A nanobody against a cytochrome c5 family protein

Let's begin with a phenylalanine. It sits on a loop of our target, a cytochrome c5 family protein from Pseudomonadota, between two cysteines and among small residues such as glycine and alanine. That loop and the neighbouring helices form the site for our binder, a nanobody. Every structure and outcome here comes from computation, and none has been measured.

Here is the target: MMRRLLLVPAVLLLAACQSEPPPAKPLTPEQSAALKPAGVRLAGLYEQACKSCHTVPDTGAPLTGDRTQWDARWAKGEAALLESTIRGLNGMPAGGQCFACSPDDYTALIRFMAGRD

And here is the starting nanobody: EVQLVESGGGLVQAGGSLRLSCAASGFTSDLPMSYWYRQAPGKEREWVAAININGFIFYADSVKGRFTISRDNSKNTVYLQMNSLKPEDTAVYYCNVHVGPNPWQSEDYWGQGTQVTVSS

Backbone model:
């Protein structure tokens, strides 16, 4: 008469293993530097204001297209990312040096750099 | 010499309105980007609104729909129209301007601030 069930641990193990998505792959600076947004206007703004810091290592800026660096920032929300860009953040100057950008330009640039376009 | 002077602050009842002005002098060109910030007692300075050289406008979520930033280039003056004021809007309001001799260098200038007090 065995009333003691030892099978409960197996169900819990399966649930834990199914909850994690595959990690994003990091980009090299060269792979990041090869990316550009669609459209002549957005590509020009990106080249002039963003690329010099977001495609070079050791600046503290997340590399364009590298979701291993962008996912934690993206989790803060698009409004928070836009606000940080507008007011500046540590080594990123106010406005990201894009004094001509519209709100839509900033939104598109942030999505592009974060790998969400 | 570059100077920013805020004015228009004061005491107002909740639901009321105020218009702040930031008079800029000593700049040799149009202002590339102008900001309003605020700081309540015991809190960190908080961004409120911005207007750039092309006239594109940006607001913090807490003021969107209630505040309006504008600029008069003939007077080198930036304005903040504040409507539907709440006690939470009580703060010292600062004008801030970012300029530089070229696009990869920038300097920032701050006014001394103007007090806004919203009574319940």
């Amino acid at each position: 008469m065995m009333r003691r069930l030892l099978l409960v641990p197996a169900v819990l193990l399966l649930a834990a293993c199914q909850s994690e998505p595959p990690p994003a792959k990091p980009l090299t600076p060269e792979q990041s530097a090869a990316l550009k947004p669609a459209g002549v206007r957005l590509a020009g703004l990106y080249e002039q204001a963003c690329k010099s810091c977001h495609t070079v290592p050791d600046t503290g800026a997340p590399l364009t297209g590298d979701r291993t660096q962008w996912d934690a920032r993206w989790a803060k929300g698009e409004a928070a990312l836009l606000e940080s860009t507008i007011r500046g953040l540590n080594g990123m100057p106010a406005g990201g040096q894009c004094f001509a950008c519209s709100p839509d330009d900033y939104t598109a640039l942030i999505r592009f750099m974060a790998g969400r376009d | 010499e570059v100077q920013l002077v805020e004015s228009g602050g004061g005491l107002v009842q909740a639901g009321g309105s105020l218009r702040l002005s930031c008079a800029a002098s000593g700049f040799t060109s149009d202002l590339p980007m102008s900001y309003w910030y605020r700081q309540a007692p015991g809190k960190e300075r908080e961004w409120v609104a911005a207007i750039n050289i092309n006239g594109f406008i940006f607001y913090a979520d807490s003021v969107k729909g209630r505040f309006t930033i504008s600029r008069d280039n003939s007077k080198n003056t930036v304005y903040l129209q504040m409507n539907s004021l709440k006690p939470e809007d009580t703060a010292v309001y600062y004008c801030n301007v970012h300029v530089g001799p070229n696009p990869w260098q920038s300097e920032d200038y701050w006014g001394q601030g103007t007090q806004v007090t919203v009574s319940s």

Numbering runs sequentially along each chain, with no antibody scheme. Our phenylalanine is the target's Phe99, and the nanobody meets it with Pro32 and Met33 of CDR1 and Asn52 of CDR2. On the helices, the target's Ile86 is contacted by the binder's Tyr35, Trp47 and Phe58. We compare each mutant with the working design, meaning the best so far.

We start with M33V, N52V and W104N together, and predicted affinity decreases. Binder Met33 lay against target Phe99, Asn52 hydrogen-bonded to the backbone of target Phe99 and Cys101, and Trp104 in CDR3 only grazed target Gln97. The mutant cannot be placed with confidence. Valine cannot make those side-chain hydrogen bonds, but we can't separate the three swaps.

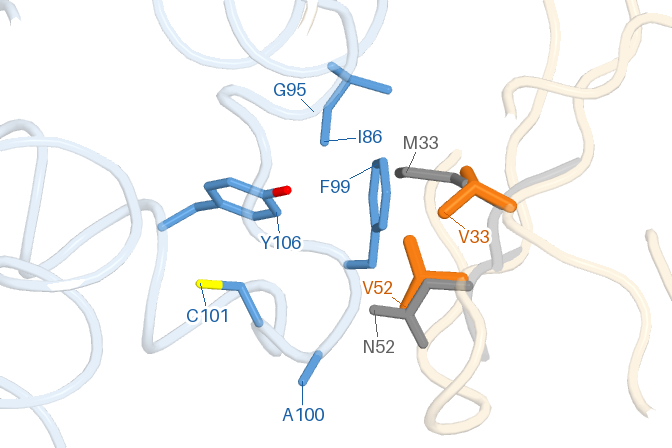
N52V and M33V laid onto the earlier pose near target Ile86, Phe99 and Cys101, with old side chains gray, new ones orange and target residues blue. In every panel, a dashed line is a polar contact in that particular model; only those that persist from model to model count as bonds in the text.

Next comes N52W alone, and the predicted effect is strongly positive. Asparagine contacted only the target's loop. Tryptophan lies against target Ile86, Gly95, Phe99 and Tyr106, with hydrogen bonds to Tyr106 and the Cys98 backbone. Binder Asn54 moves its hydrogen bond from the backbone of target Ala100 to that of Phe99. The large ring probably fills a space between loop and helices that asparagine left open. This becomes the working design.

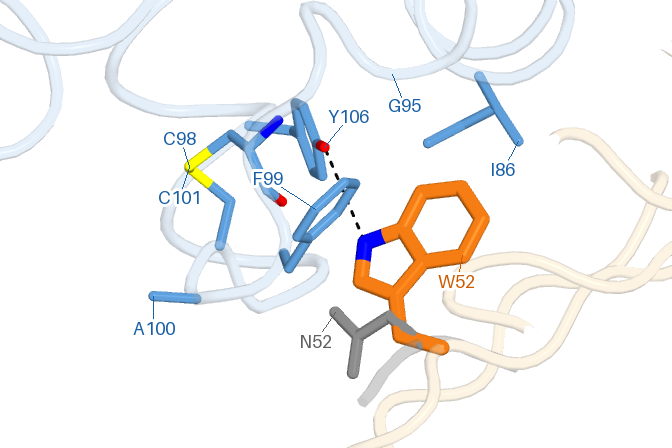
N52W with target Ile86, Gly95, Cys98, Phe99 and Tyr106.

In CDR3, N102T is predicted to be harmless. Asparagine and threonine both just brush target Gln97, so there seems little to win or lose. We keep asparagine.

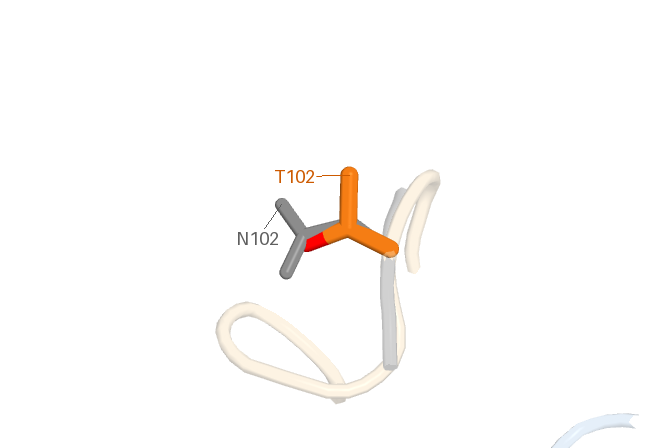
N102T, with no target residue near enough to draw.

With F58R, predicted affinity decreases sharply. The binder's Phe58, in CDR2, rests on target Ile86, Ser102, Pro103 and Tyr106, and with arginine no reliable pose emerges. That patch is mostly nonpolar, presumably a poor place to bury a charge.

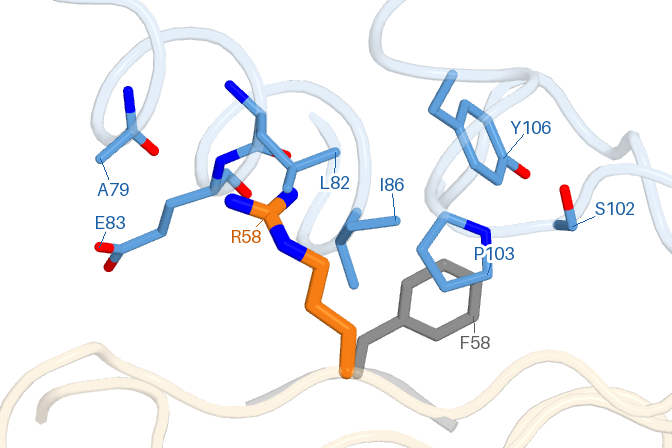
F58R laid onto the earlier pose, near target Ile86, Ser102, Pro103 and Tyr106.

The combination F56W, I57L and N102Q leaves predicted affinity about where it was. In CDR2, Trp56 covers the same target stretch as phenylalanine, Ala100 through Pro103, and adds a hydrogen bond to the Ala100 backbone. Binder positions 57 and 102 stay at the fringe. The extra bond brings no net gain, and the working design stands.

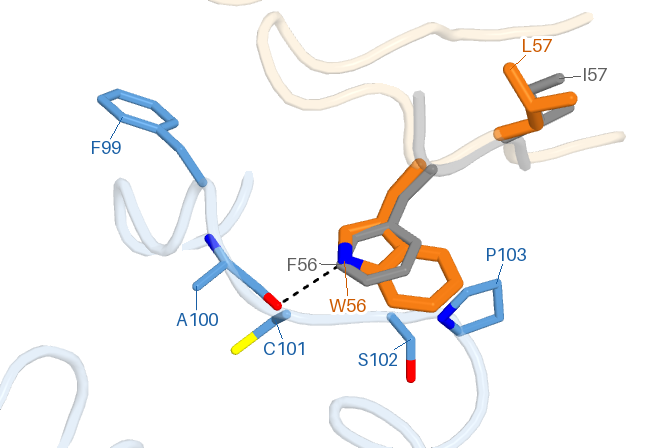
F56W and I57L beside target Phe99 through Pro103.

F58K is predicted to be very harmful. The ring that covered target Ile86, Pro103 and Tyr106 is gone, and the model finds no convincing placement. Lysine, like arginine, offers a flexible, charged chain where a flat, nonpolar face seems to be needed.

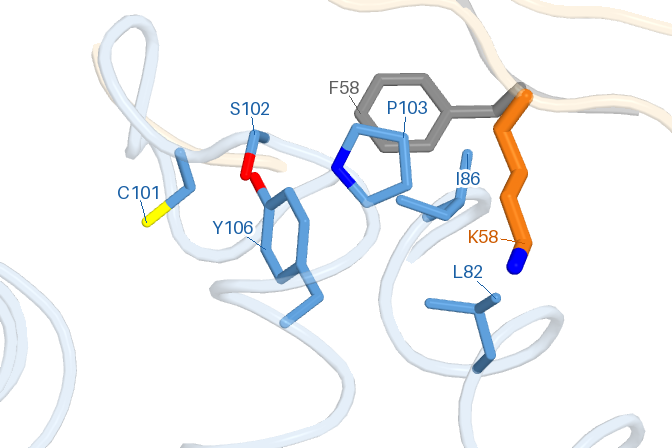
F58K laid onto the earlier pose, near target Ile86, Pro103 and Tyr106.

Now take L31D, Y35F and I57K, whose joint predicted effect is positive. In CDR1, Asp31 settles against target Phe99, where leucine had no lasting contact. Phe35 gives up tyrosine's hydrogen bond to the target's Ile86 backbone, but keeps its packing there and adds Arg87 and Ala94. Lys57 stays peripheral, while binder Met33 picks up target Gln97. Better nonpolar packing may be responsible, though no swap is isolated. All three enter the working design.

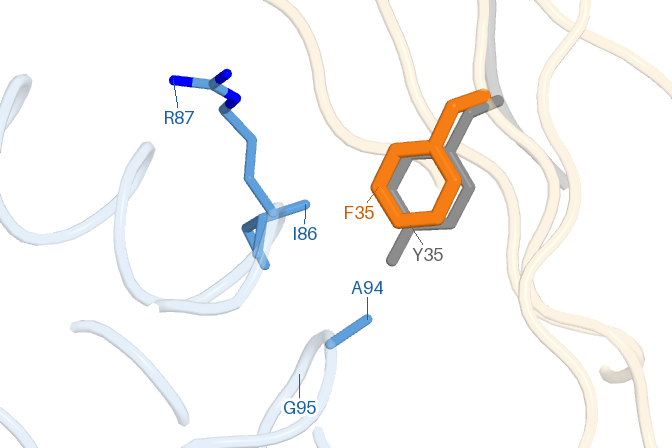
Y35F with target Ile86, Arg87, Ala94 and Gly95.

When we make F35W, predicted affinity decreases. Tryptophan restores a hydrogen bond to the target's Ile86 backbone and still meets Ala94, but loses the packing on Ile86 and Arg87. The binder's Met33 and Trp47 shed contacts too. The larger ring may crowd this spot, so phenylalanine stays.

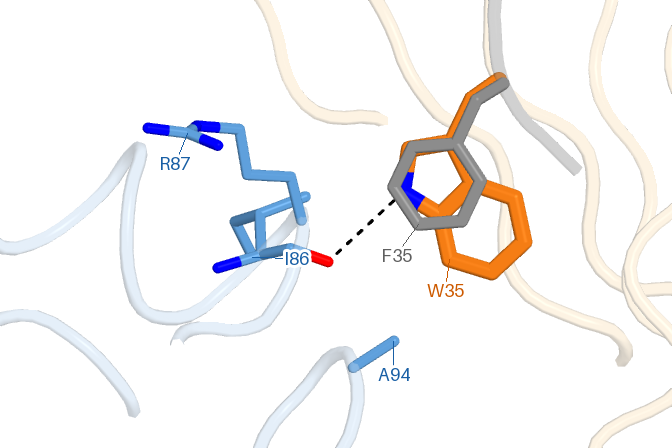
F35W with target Ile86, Arg87 and Ala94.

G100Y, in CDR3, is predicted to be helpful. Glycine hardly reached target Gln97. Tyrosine lies against Gln97 and Phe99 and hydrogen-bonds to the backbone of target Ala94, and the backbone of binder Pro103 now bonds to Gln97 as well. CDR3 appears to be covering loop surface it had left unused. We carry Tyr100 forward.

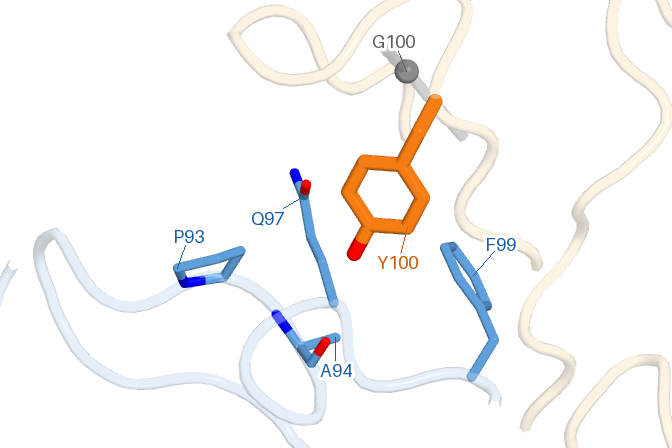
G100Y with target Pro93, Ala94, Gln97 and Phe99.

For F56Y, the predicted effect is neutral. Tyrosine keeps phenylalanine's contacts with target Ala100, Cys101 and Ser102 and also reaches target Pro103. This position seems to accept different aromatic rings, and we stay with phenylalanine.

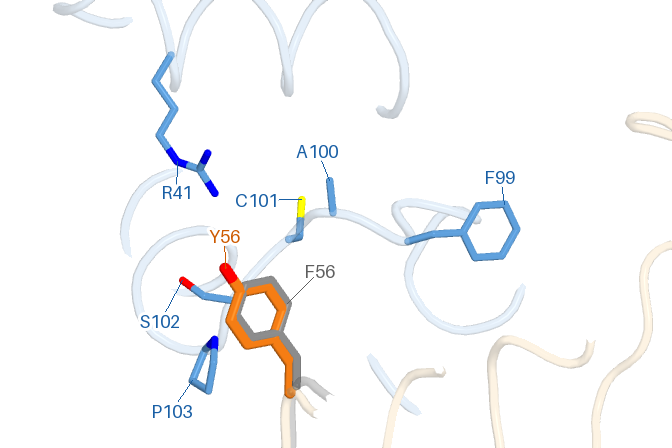
F56Y beside target Phe99 through Pro103.

D31G is predicted to be harmless. Glycine loses aspartate's contact with target Phe99, but binder Pro32 takes it up. Binder Tyr100 also loses its hydrogen bond to target Ala94, which suggests that neither this bond nor the aspartate is essential. With nothing gained, Asp31 remains.

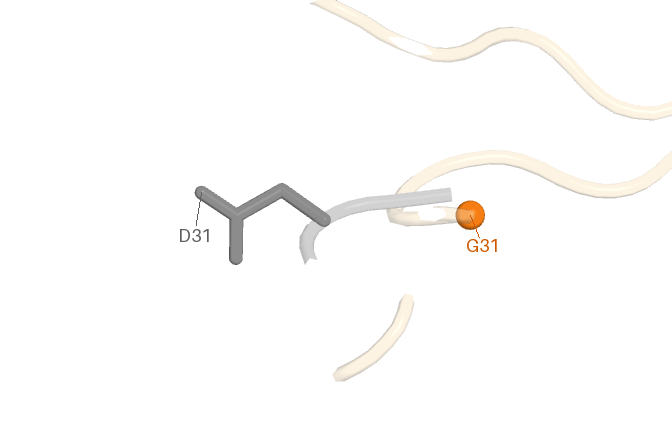
D31G, with the old binder laid onto the new pose and no target residue near enough to draw.

Put N54L, F58M and Y100D together, and predicted affinity decreases steeply. The binder gives up Asn54, which bonded to the target's Phe99 backbone, along with the ring on target Ile86 and the ring on target Gln97 and Phe99. No trustworthy pose remains, and any of these losses could contribute.

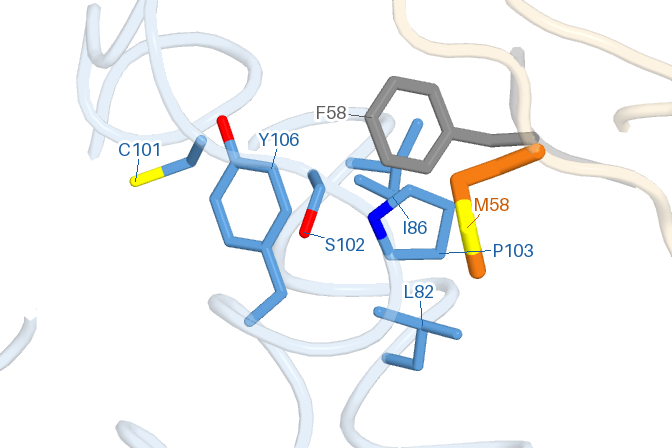
F58M laid onto the earlier pose, near target Ile86, Pro103 and Tyr106.

The predicted effect of F56L, K57Y and Y100I is strongly negative. Binder Leu56 only skims the target's Cys101 to Pro103, Ile100 loses tyrosine's hold on target Gln97 and Phe99, and position 57 remains marginal. The nanobody shifts, with Asp31 and Met33 leaving target Phe99 and its framework Tyr37 meeting target Glu83. Losing two rings plausibly loosens its grip on the loop.

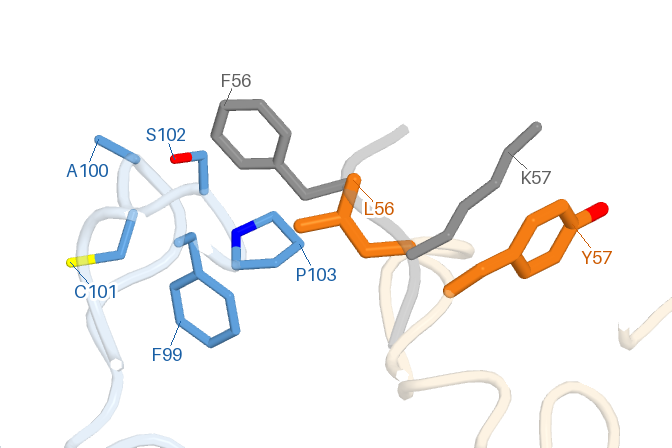
F56L and K57Y beside target Phe99 through Pro103.

W52M is predicted to be very harmful. Methionine keeps the contact with target Ile86 but loses Gly95, Cys98, Phe99 and Tyr106, hydrogen bonds included. The binder again moves away from Phe99 and toward Glu83. Being nonpolar is apparently not enough here, since methionine lacks both the breadth of tryptophan and its ring NH.

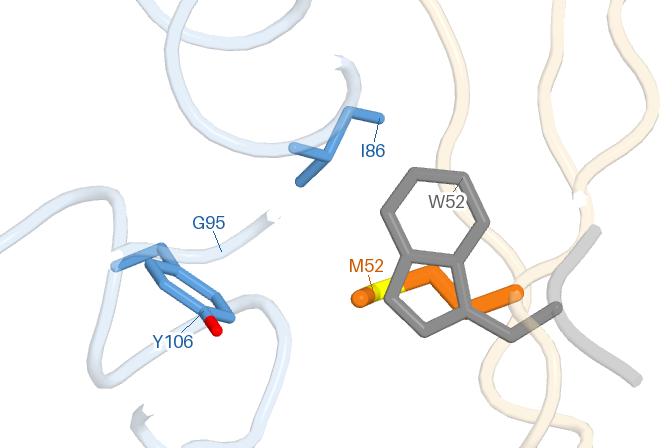
W52M near target Ile86, Gly95 and Tyr106, with the old binder laid onto the new pose.

With D31E, F58Y and P103I, predicted affinity decreases greatly. Binder Glu31 loses target Phe99, and binder Ile103 loses the backbone hydrogen bond that proline made to target Gln97. Tyr58 still rests on target Ile86, Pro103 and Tyr106, dropping Ser102 but bonding to the Cys101 backbone. These modest contact changes don't explain so large a fall.

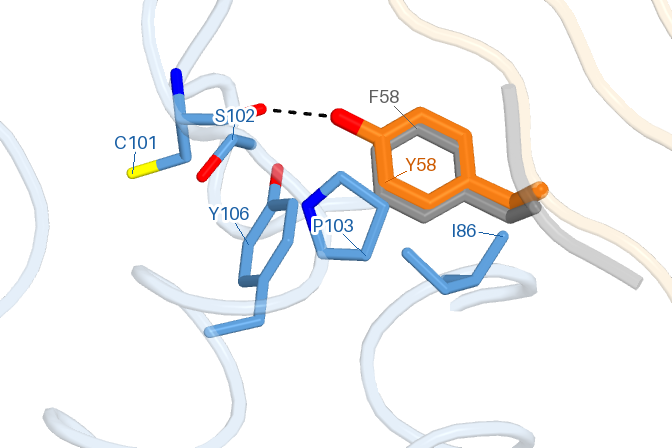
F58Y with target Ile86, Cys101, Ser102, Pro103 and Tyr106.

For F35Q, the predicted effect is large and negative. Phenylalanine sat against target Ile86 and Ala94, whereas glutamine makes only glancing contact with Ile86 and Arg87. Binder Asp31 and Met33 also lose contacts on the target's loop. A flexible amide probably cannot replace a ring on this nonpolar surface.

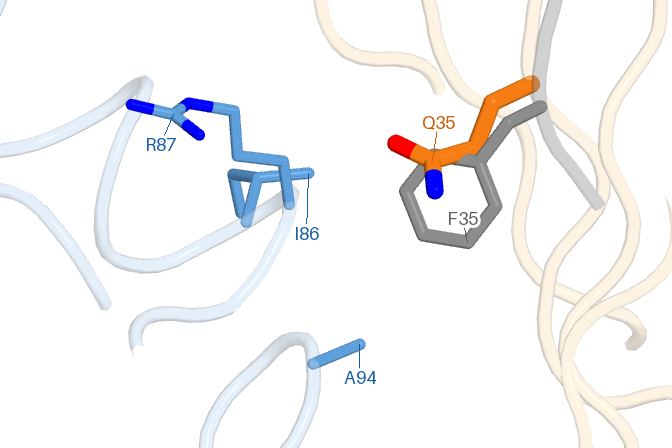
F35Q with target Ile86, Arg87 and Ala94.

Together, D31E, F35W and F58L are predicted to be highly harmful. They alter a contact with target Phe99 and both phenylalanines on target Ile86, and the resulting pose is too uncertain to read. F35W was unfavorable alone, but we can't assign the further loss.

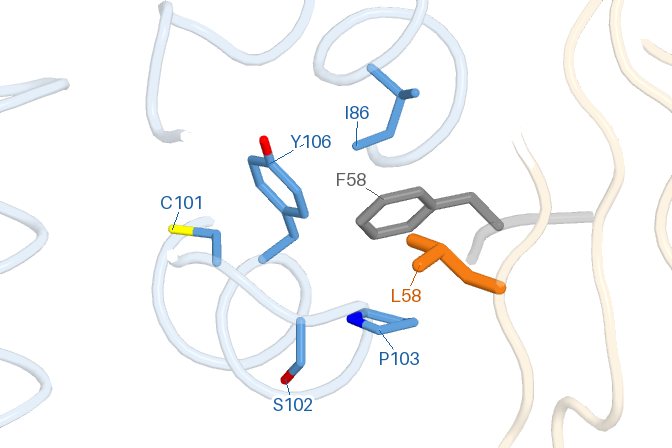
F58L with target Ile86, Ser102, Pro103 and Tyr106.

Predicted affinity decreases markedly with M33K, W52F and F58L. Lysine brings a charge where methionine covered target Ala94, Gln97 and Phe99. Binder Phe52 lacks tryptophan's hydrogen-bond donor, and Leu58 removes a ring from target Ile86 and Tyr106. No dependable pose is found, so each explanation remains only a possibility.

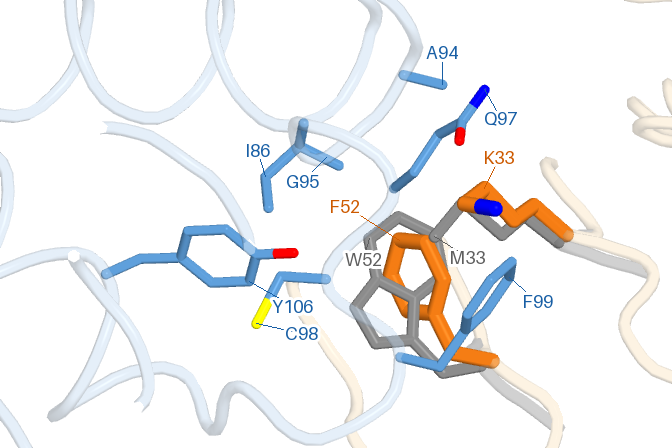
W52F and M33K laid onto the earlier pose, near target Ile86, Ala94, Gln97, Phe99 and Tyr106.

H98L, in CDR3, has a strongly negative predicted effect. Histidine rested on target Ala94, while leucine meets target Arg87 in a shifted pose where binder Asp31 and Met33 leave target Phe99. Histidine may help position the binder, though its small contact hardly explains the size of the loss.

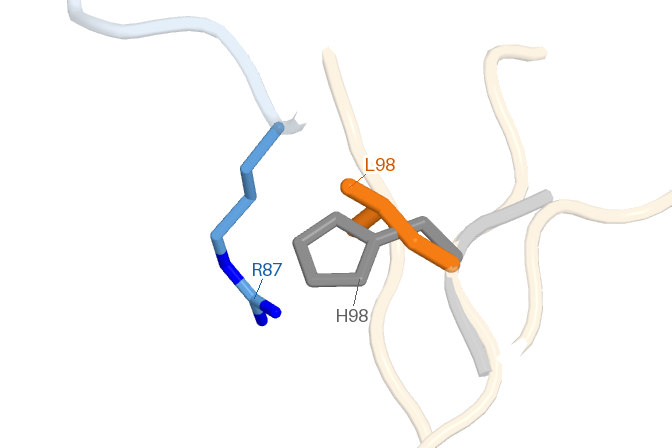
H98L near target Arg87, with the old binder laid onto the new pose.

The best design overall carries L31D, Y35F, N52W, I57K and G100Y. Its modelled interface is confident, and its predicted affinity is far above that of the starting nanobody.

Here is its sequence: EVQLVESGGGLVQAGGSLRLSCAASGFTSDDPMSFWYRQAPGKEREWVAAIWINGFKFYADSVKGRFTISRDNSKNTVYLQMNSLKPEDTAVYYCNVHVYPNPWQSEDYWGQGTQVTVSS

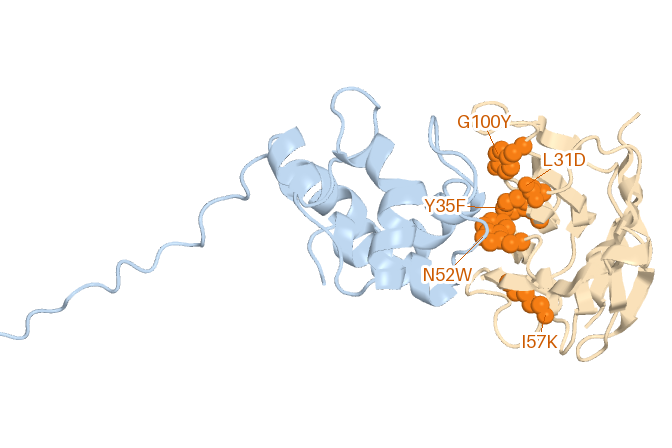
The final complex, with the target pale blue, the binder pale orange and side chains that differ from the start as orange spheres.

So what does this target want? The predictions favor aromatic side chains that cover both its Phe99 loop and the helical surface around its Ile86. The clearest case is tryptophan at binder position 52, which spans the two and adds hydrogen bonds. They also favor phenylalanine at binder position 58 on target Ile86, Pro103 and Tyr106, phenylalanine at 35 on target Ile86 and Ala94, and tyrosine at 100 on target Gln97 and Phe99.

Around that core, the predictions favor keeping the binder's His98 and an aromatic ring at 56. Binder Met33, Asn54 and Pro103 hold the target's loop, though they were changed only in combinations, and the framework's Trp47 and Tyr37 touch the helix without having been tested. Binder positions 31, 57 and 102 look more forgiving.

The predictions argue against positive charge at binder position 58, methionine at 52, leucine at 98, and either glutamine or the bulkier tryptophan at 35. An added hydrogen bond is no guarantee of improvement. What they favor is a well-fitted ring, in a pose that keeps the target's Phe99 covered.